Reading an antibody interface with CcdB

The target is the toxin CcdB from Alphaproteobacteria: MARFDVHRDRDGSLLLDVQTDSLPYLAIRLMVPLFAIEVAPHPLIATLNPVFQFAGGEVAMMTQYAGAVPQKVLGPVLGSLAAEACAIGRALDMLITGI

The starting antibody Fv, with its heavy (H:) and light (L:) chains each numbered sequentially, is: VH: EVKLHQSGAELVNPGASVKISCKAPGYLIKSNVIEWVKQRPGHGLEWIGEIIRRINLKNYNEKFKDKATFTADTSSNTAYMQLSSLTSDDSAVYYCAKGMFDYWGQGTTVTVSS VL: DIELTQSPSSMYASLGERVTITCKASQDINGKLNWFQQKPGKSPKTLIYHADDLADGVPSRFSGSGSGQDYSLIISSLEFEDMGIYYCLQGGRLPLTFGGGTKLELK

Folding the sequences together gives this model.
Amino acid sequence: MARFDVHRDRDGSLLLDVQTDSLPYLAIRLMVPLFAIEVAPHPLIATLNPVFQFAGGEVAMMTQYAGAVPQKVLGPVLGSLAAEACAIGRALDMLITGI
Amino acid sequence: EVKLHQSGAELVNPGASVKISCKAPGYLIKSNVIEWVKQRPGHGLEWIGEIIRRINLKNYNEKFKDKATFTADTSSNTAYMQLSSLTSDDSAVYYCAKGMFDYWGQGTTVTVSS
Amino acid sequence: DIELTQSPSSMYASLGERVTITCKASQDINGKLNWFQQKPGKSPKTLIYHADDLADGVPSRFSGSGSGQDYSLIISSLEFEDMGIYYCLQGGRLPLTFGGGTKLELK
């Protein structure tokens, strides 16, 4: 389990793990849904909802839908968005602090 | 008990292909993840892969990447697995299941003969 | 790939006995382990989700426990209908992998 891993849930929805790797022992992970760009709610707010390439398509990070998920109920890891760490960090900062 | 419906048993020649269907009934309409599993006598269960229909993503076990091809028909709520270039090692019972394995198909027996 | 090692590979038990089947993962799977029962000629049936969550319709004599790499399925008082083969599955990393199975037979 690592920060920036992308999981699927039981229904095939994508969840981005945004929790620090410094807290691996917590049973709960902070997760942010990734929506396929074609079905994402509009309008997207550029810094808050960055768009990434994942699995051959574009996904929007729905930062305002962040939620706590028990680690054991997360589905398998499908990939990682670690290369997008800066954009993910800015999205979270915008949600939490407004900067 | 069994909630997913699979196509019937197949007896096929080596080198041929077979296409197995897996239909979820209407009350399981939220099934966007379909898993495929192989069971040979004495060999237990092997995960072949999955299709995530919502994002058209297919994850194959590397062992089966050149053997199995997943497709889906959204209008009929049916998923398919095609097995190609069949050999005797492909003789098995094949199952589909939902993404939590909470519902399984009844199994499709494929027998590869000479 | 994550290997799952089930123990024992087979066992005999008497009606009413407490039965424990173990599943050891080659690395931490964070409780993402399911247990299945399969009777001859039938599809597998899920008993336990997420290490310890009992599936709907499964008798309460079944329970699961464990964390990290070490997991157990427990049948508190064996009944005749519990004969069959039991499998564990890890759902945390692709490829998903099953244990080798534990055959449970009446003594």

All structures and binding changes here are computational predictions, not experimental observations.

Would L:K32L/L:D52W disrupt binding to the target? Yes, predicted binding suffers badly. In CDR-L1, L:Lys32 lies against the target's Lys72 and Leu74 (target residues carry no prefix), which leucine only grazes. In CDR-L2, tryptophan gives up the salt bridge from L:Asp52 to Lys72, and neighboring L:Asp53 loses its own. Leaving that positive charge without partners is probably costly.

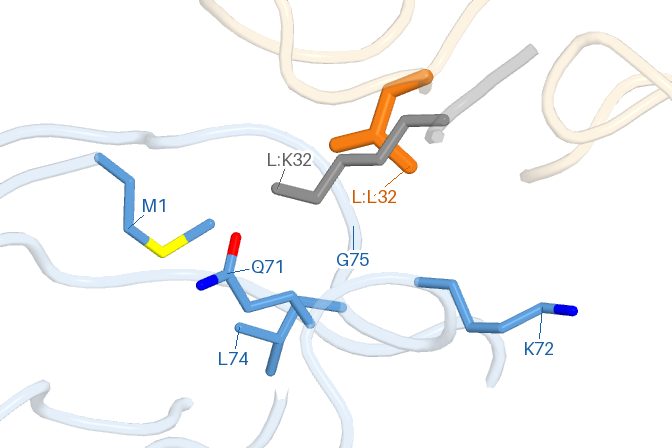
L:K32L near Lys72 and Leu74, with the old side chain gray, the new one orange and target residues blue. Throughout, dashed lines are the polar contacts of just the one model drawn; only those that persist from model to model count as bonds in the text.

Does H:V33N/L:K32V/L:L96T confer improved recognition? No, predicted recognition worsens. H:Val33 in CDR-H1 touches Arg8 and Asp11, whereas asparagine keeps only Arg8. L:Val32 misses Leu74, and L:Thr96 loses leucine's faint contact with Arg8. All three thin the interface, so none can be singled out.

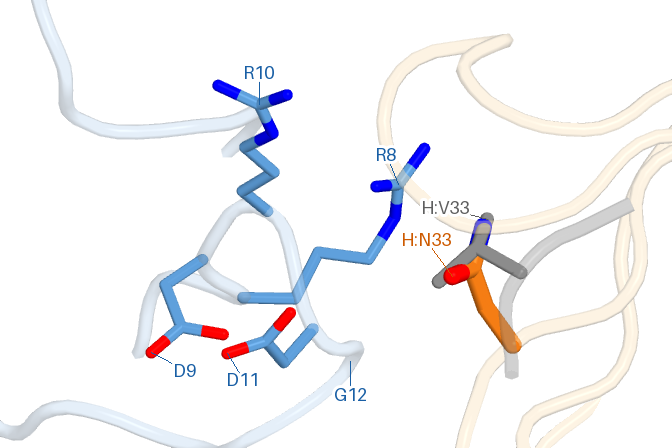
H:V33N beside the target stretch from Arg8 to Gly12.

Is H:E50S/H:N59R/H:G99Y an improvement over the parent, the best design so far? No, it is predicted to be on par. Serine replaces the CDR-H2 salt bridge from H:Glu50 to Arg8 with a hydrogen bond. Meanwhile H:Arg59 bonds to the Leu78 backbone, and H:Tyr99 in CDR-H3 rests against Arg10 and Asp11. These gains may offset the lost charge pair, but the parent stays.

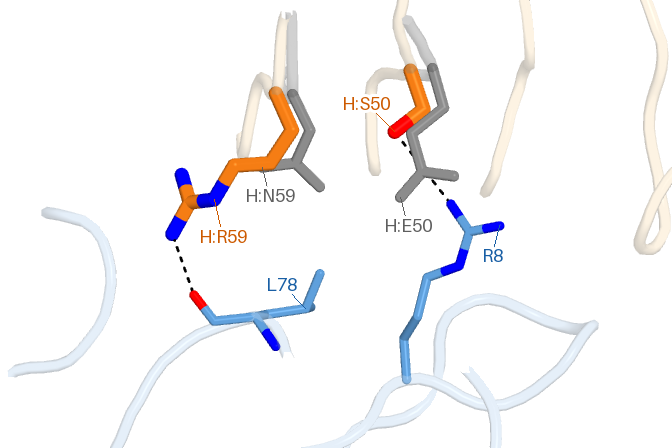
H:E50S and H:N59R with Arg8 and Leu78.

What does H:R54A/L:N30L/L:G92P do to affinity? It lowers the predicted affinity. H:Ala54 cannot make arginine's hydrogen bond to Ser13. L:Leu30 touches Met1 and Gln71 but lacks asparagine's bond to Gln71. L:Pro92 in CDR-L3 adds a backbone bond with Val77, apparently too little to compensate.

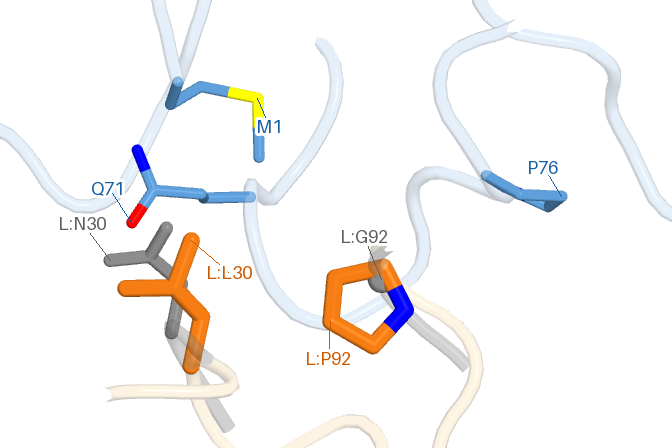
L:N30L and L:G92P with Met1, Gln71 and Pro76.

Would L:N30Y/L:H50A disrupt binding? No, it is predicted to enhance binding, and this mutant becomes the parent. L:Tyr30 also forgoes the Gln71 hydrogen bond, but spans Met1 and Gln71. L:Ala50 retains histidine's contact with Lys72 while losing Val73. The broad aromatic ring is the likelier source of the gain, though the changes came together.

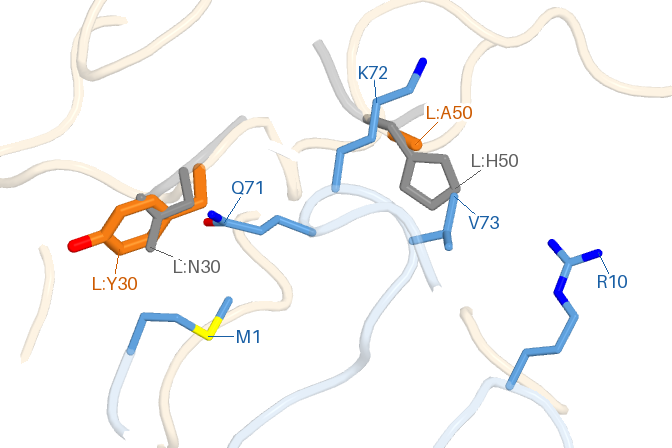
L:N30Y and L:H50A with Met1, Gln71, Lys72 and Val73.

Does H:M100P/L:K32S/L:L94I improve recognition? No, computed recognition is essentially unaffected, and the parent stands. H:Pro100 meets Arg10 as methionine did, and L:Ile94 meets Pro76 as leucine did. L:Ser32 only brushes Lys72 and Leu74, so lysine's packing there appears dispensable in this combination.

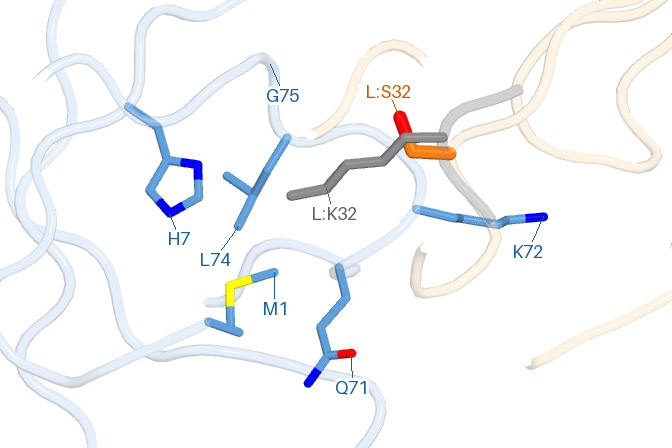
L:K32S near Lys72 and Leu74.

Is L:Y30N/L:Y49L/L:L94K an improvement on the parent? No, it is a predicted step backward. Restoring L:Asn30 forfeits Met1, and L:Lys94 loses leucine's hold on Pro76, whose nonpolar ring offers a charge little. The framework residue L:Tyr49 had only skimmed Arg10, so the first two losses probably matter more.

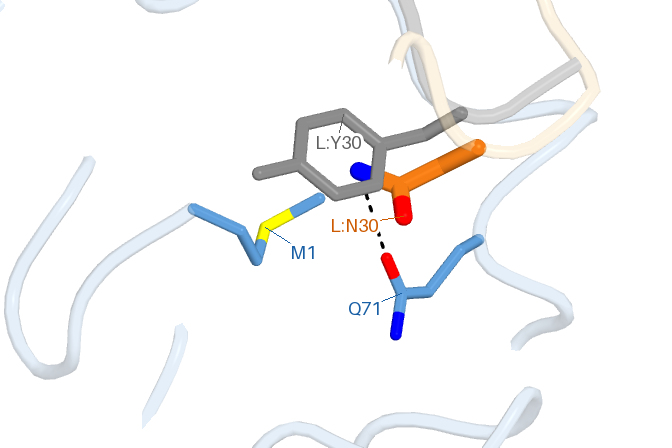
L:Y30N with Met1 and Gln71.

What does H:N32A/L:L94I do to affinity? It leaves the predicted value about unchanged, so neither change is kept. H:Ala32 loses a backbone hydrogen bond with Asp11. L:Ile94 now reaches Leu78 as well as Pro76 and bonds backbone to backbone with Val77, while L:Arg93 gains a salt bridge to Asp5. Extra contacts need not mean a better design.

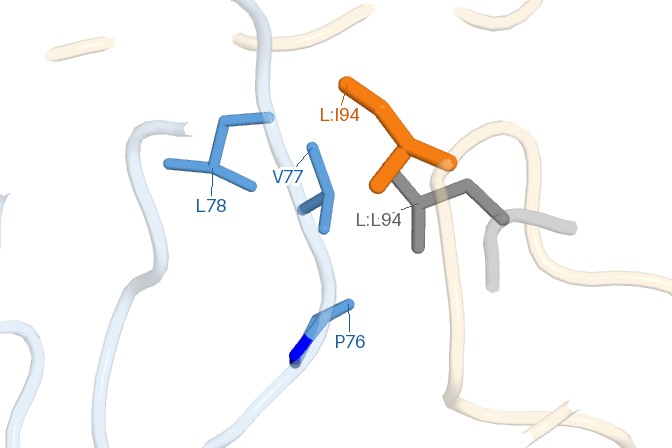
L:L94I alongside Pro76, Val77 and Leu78.

Would H:E50K/H:L57I/L:R93N disrupt binding? Yes, binding weakens in the model. H:Lys50 puts a positive charge beside Arg8, where glutamate had formed a salt bridge. Since neutral serine was tolerated in another combination, repulsion is a plausible cause. H:Ile57 also trades Leu78 for Leu14, and L:Asn93 loses a marginal touch on Pro76.

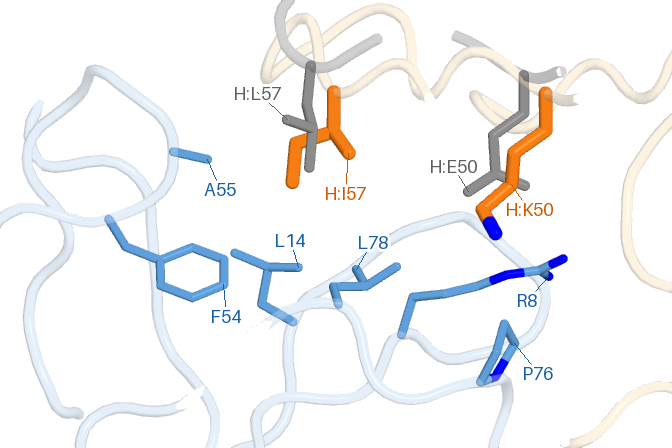
H:L57I and H:E50K with Arg8, Leu14, Ala55 and Leu78.

Does L:K32V/L:Y49F/L:A50I confer better recognition? No, it is expected to worsen. L:Val32 again misses Leu74, and L:Phe49 has no lasting contact. L:Ile50 touches Lys72 as alanine did, but the salt bridge from L:Asp53 to Lys72 disappears. Branched, greasy neighbors may disturb that charge pair.

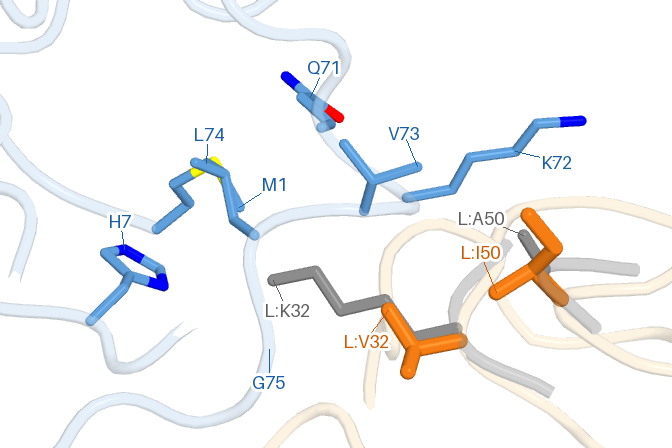
L:K32V and L:A50I near Lys72, Val73 and Leu74.

Is H:N32F/H:G99S/L:Y49M better than the parent? No, the two are predicted to be level, and the parent remains. H:Ser99 adds hydrogen bonds to Asp11 and the Arg10 backbone, where glycine hardly made contact. H:Phe32 loses the backbone bond with Asp11, and L:Met49 falls away from Arg10. Gains and losses on this loop may cancel.

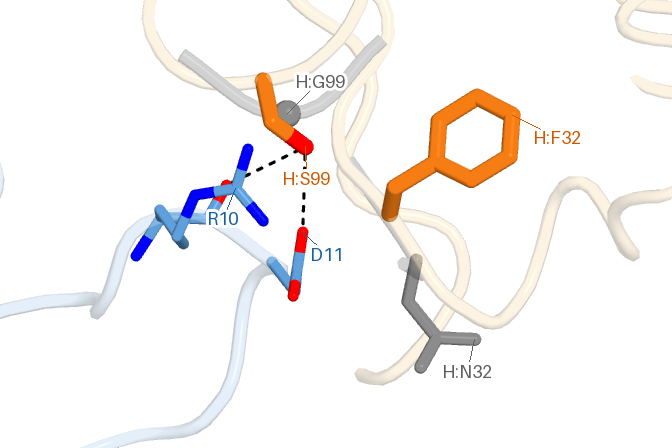
H:G99S and H:N32F with Arg10 and Asp11.

What does H:S31N/L:D53F/L:L96Y do to affinity? The predicted affinity drops. H:Asn31 loses serine's hydrogen bond to the Arg10 backbone. L:Phe53 lies against Lys72 and Val73, but cannot pair charges as aspartate did. L:Tyr96 keeps Pro76 and adds a bond to Arg8, which seemingly does not repay those polar losses.

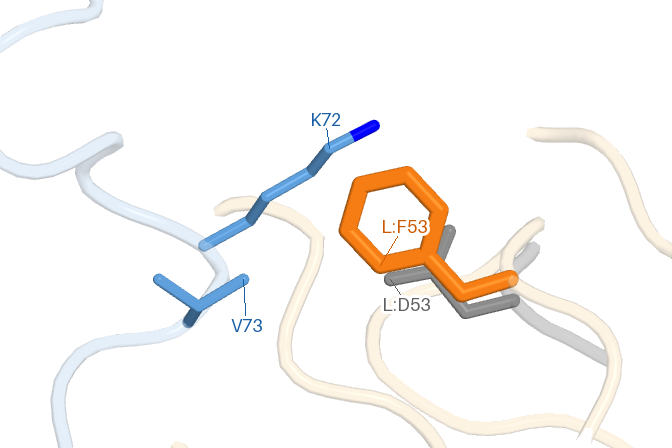
L:D53F with Lys72 and Val73.

Would L:G92S/L:L96R disrupt binding? Yes, modelled binding declines. L:Ser92, like glycine, only grazes Pro76 and Val77. L:Arg96 abandons leucine's packing against Pro76 and brings its charge close to Arg8, making it the likelier culprit and echoing the clash of charges at H:Lys50.

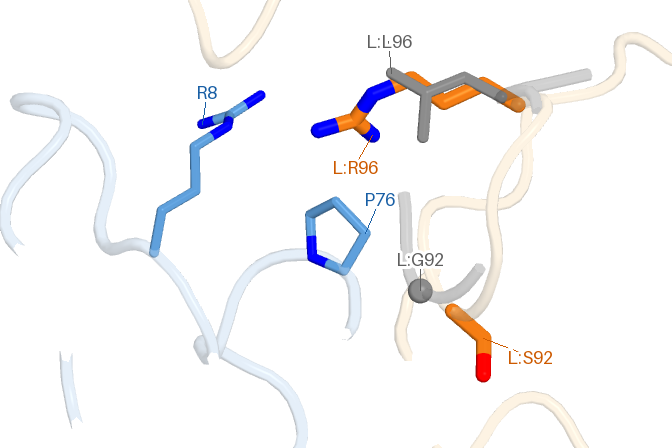
L:G92S and L:L96R with Arg8 and Pro76.

Does L:A50H/L:G92S/L:L94I confer improved recognition? Yes, predicted recognition improves, and this mutant becomes the parent. The restored L:His50 touches Lys72, as alanine did. L:Ser92 and L:Ile94 both form backbone hydrogen bonds with Val77, and isoleucine shifts from Pro76 to Leu78. Neither CDR-L3 change appeared in an improved mutant before, so the benefit may depend on the combination, perhaps by seating the loop along the target's strand.

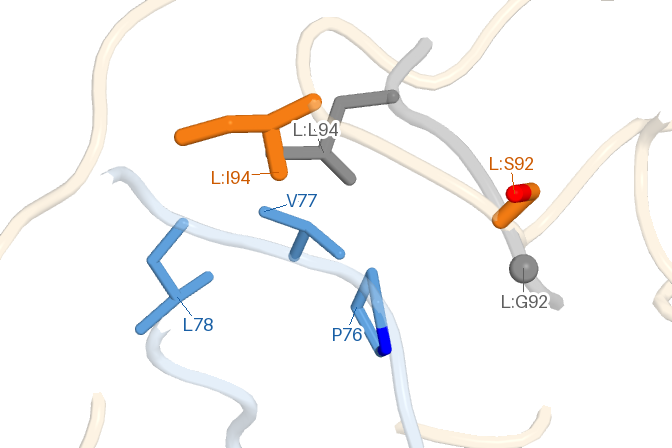
L:L94I and L:G92S beside Pro76, Val77 and Leu78.

Is H:R54S/L:G91A/L:L96Y an improvement over this parent? No, it is computed to be a setback. H:Ser54 loses the Ser13 hydrogen bond, as alanine did, and adjacent H:Ile55 lets go of Leu14. L:Ala91 remains marginal near Pro76. L:Tyr96 again bonds to Arg8, and again the mutant falls short.

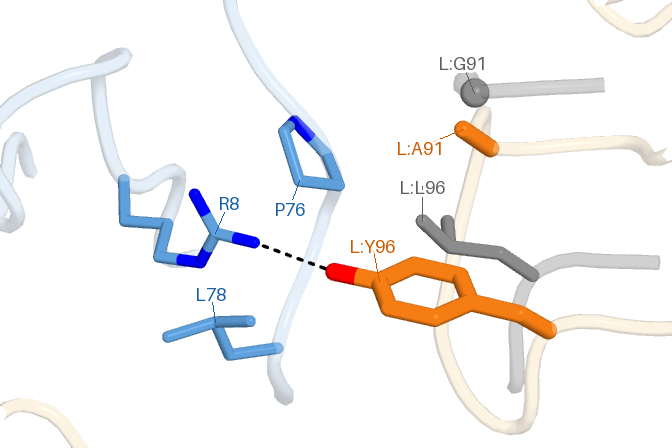
L:L96Y and L:G91A with Arg8, Pro76 and Leu78.

What does H:G99R/L:G91A/L:S92N do to affinity? It leaves predicted affinity much the same, and the parent is retained. L:Asn92 preserves the Val77 bond, which uses backbone atoms, and L:Ala91 contributes little contact. H:Arg99, replacing a barely involved glycine, lies against Arg10 despite their like charges. The contacts do not show why this is tolerated.

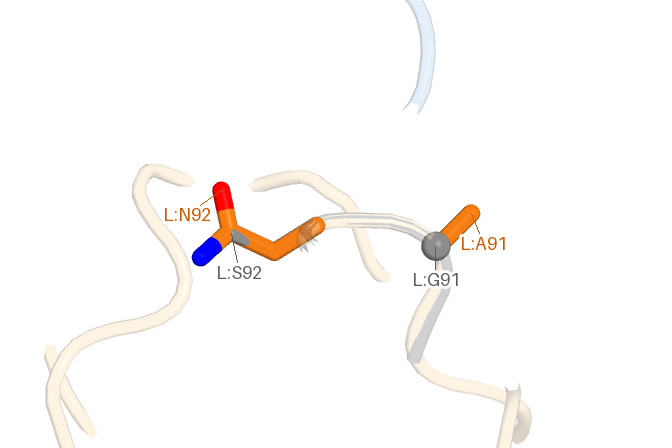
L:S92N and L:G91A, with no target residue close enough to be drawn.

The best design overall carries L:N30Y/L:G92S/L:L94I, with L:His50 back as it began. It is predicted to bind far better than the start, with a confidently modelled interface.

Its sequence is: VH: EVKLHQSGAELVNPGASVKISCKAPGYLIKSNVIEWVKQRPGHGLEWIGEIIRRINLKNYNEKFKDKATFTADTSSNTAYMQLSSLTSDDSAVYYCAKGMFDYWGQGTTVTVSS VL: DIELTQSPSSMYASLGERVTITCKASQDIYGKLNWFQQKPGKSPKTLIYHADDLADGVPSRFSGSGSGQDYSLIISSLEFEDMGIYYCLQGSRIPLTFGGGTKLELK

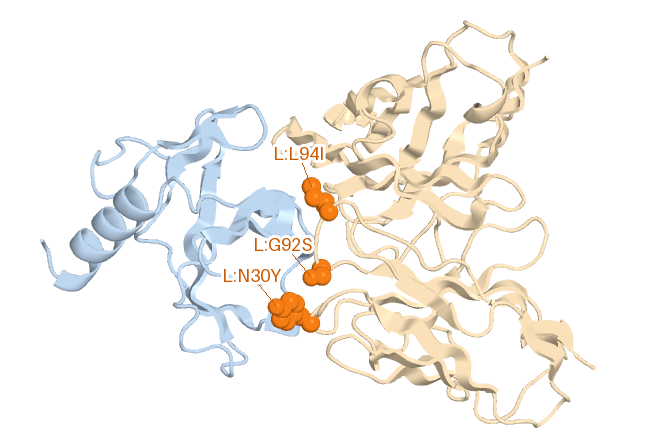
The whole final complex, with the target pale blue, the binder pale orange and side chains that differ from the start as orange spheres.

The predictions favor meeting two of the target's positive charges with acids: H:Glu35 and H:Glu50 at Arg8, and L:Asp52 and L:Asp53 at Lys72. Every mutant that lost a salt bridge to Lys72 fared worse, as did both that placed a positive charge beside Arg8. The neighborhood of Arg10 seems more forgiving.

They also favor an aromatic L:Tyr30 against Met1, and a CDR-L3 that pairs its backbone with Val77, with nonpolar L:Ile94 and L:Leu96 covering Leu78 and Pro76. H:Arg54 is worth keeping for its bond to Ser13, as are the nonpolar H:Val33, H:Ile52, H:Ile55 and H:Leu57 over Arg8, Gly12, Leu14 and Ala55.

Because changes were always made in groups, individual assignments remain inferences. With that caution, the predictions argue against positive charges at H:50, L:94 or L:96, short side chains at H:54, and greasy replacements for the residues at L:32, L:52 and L:53 that surround Lys72.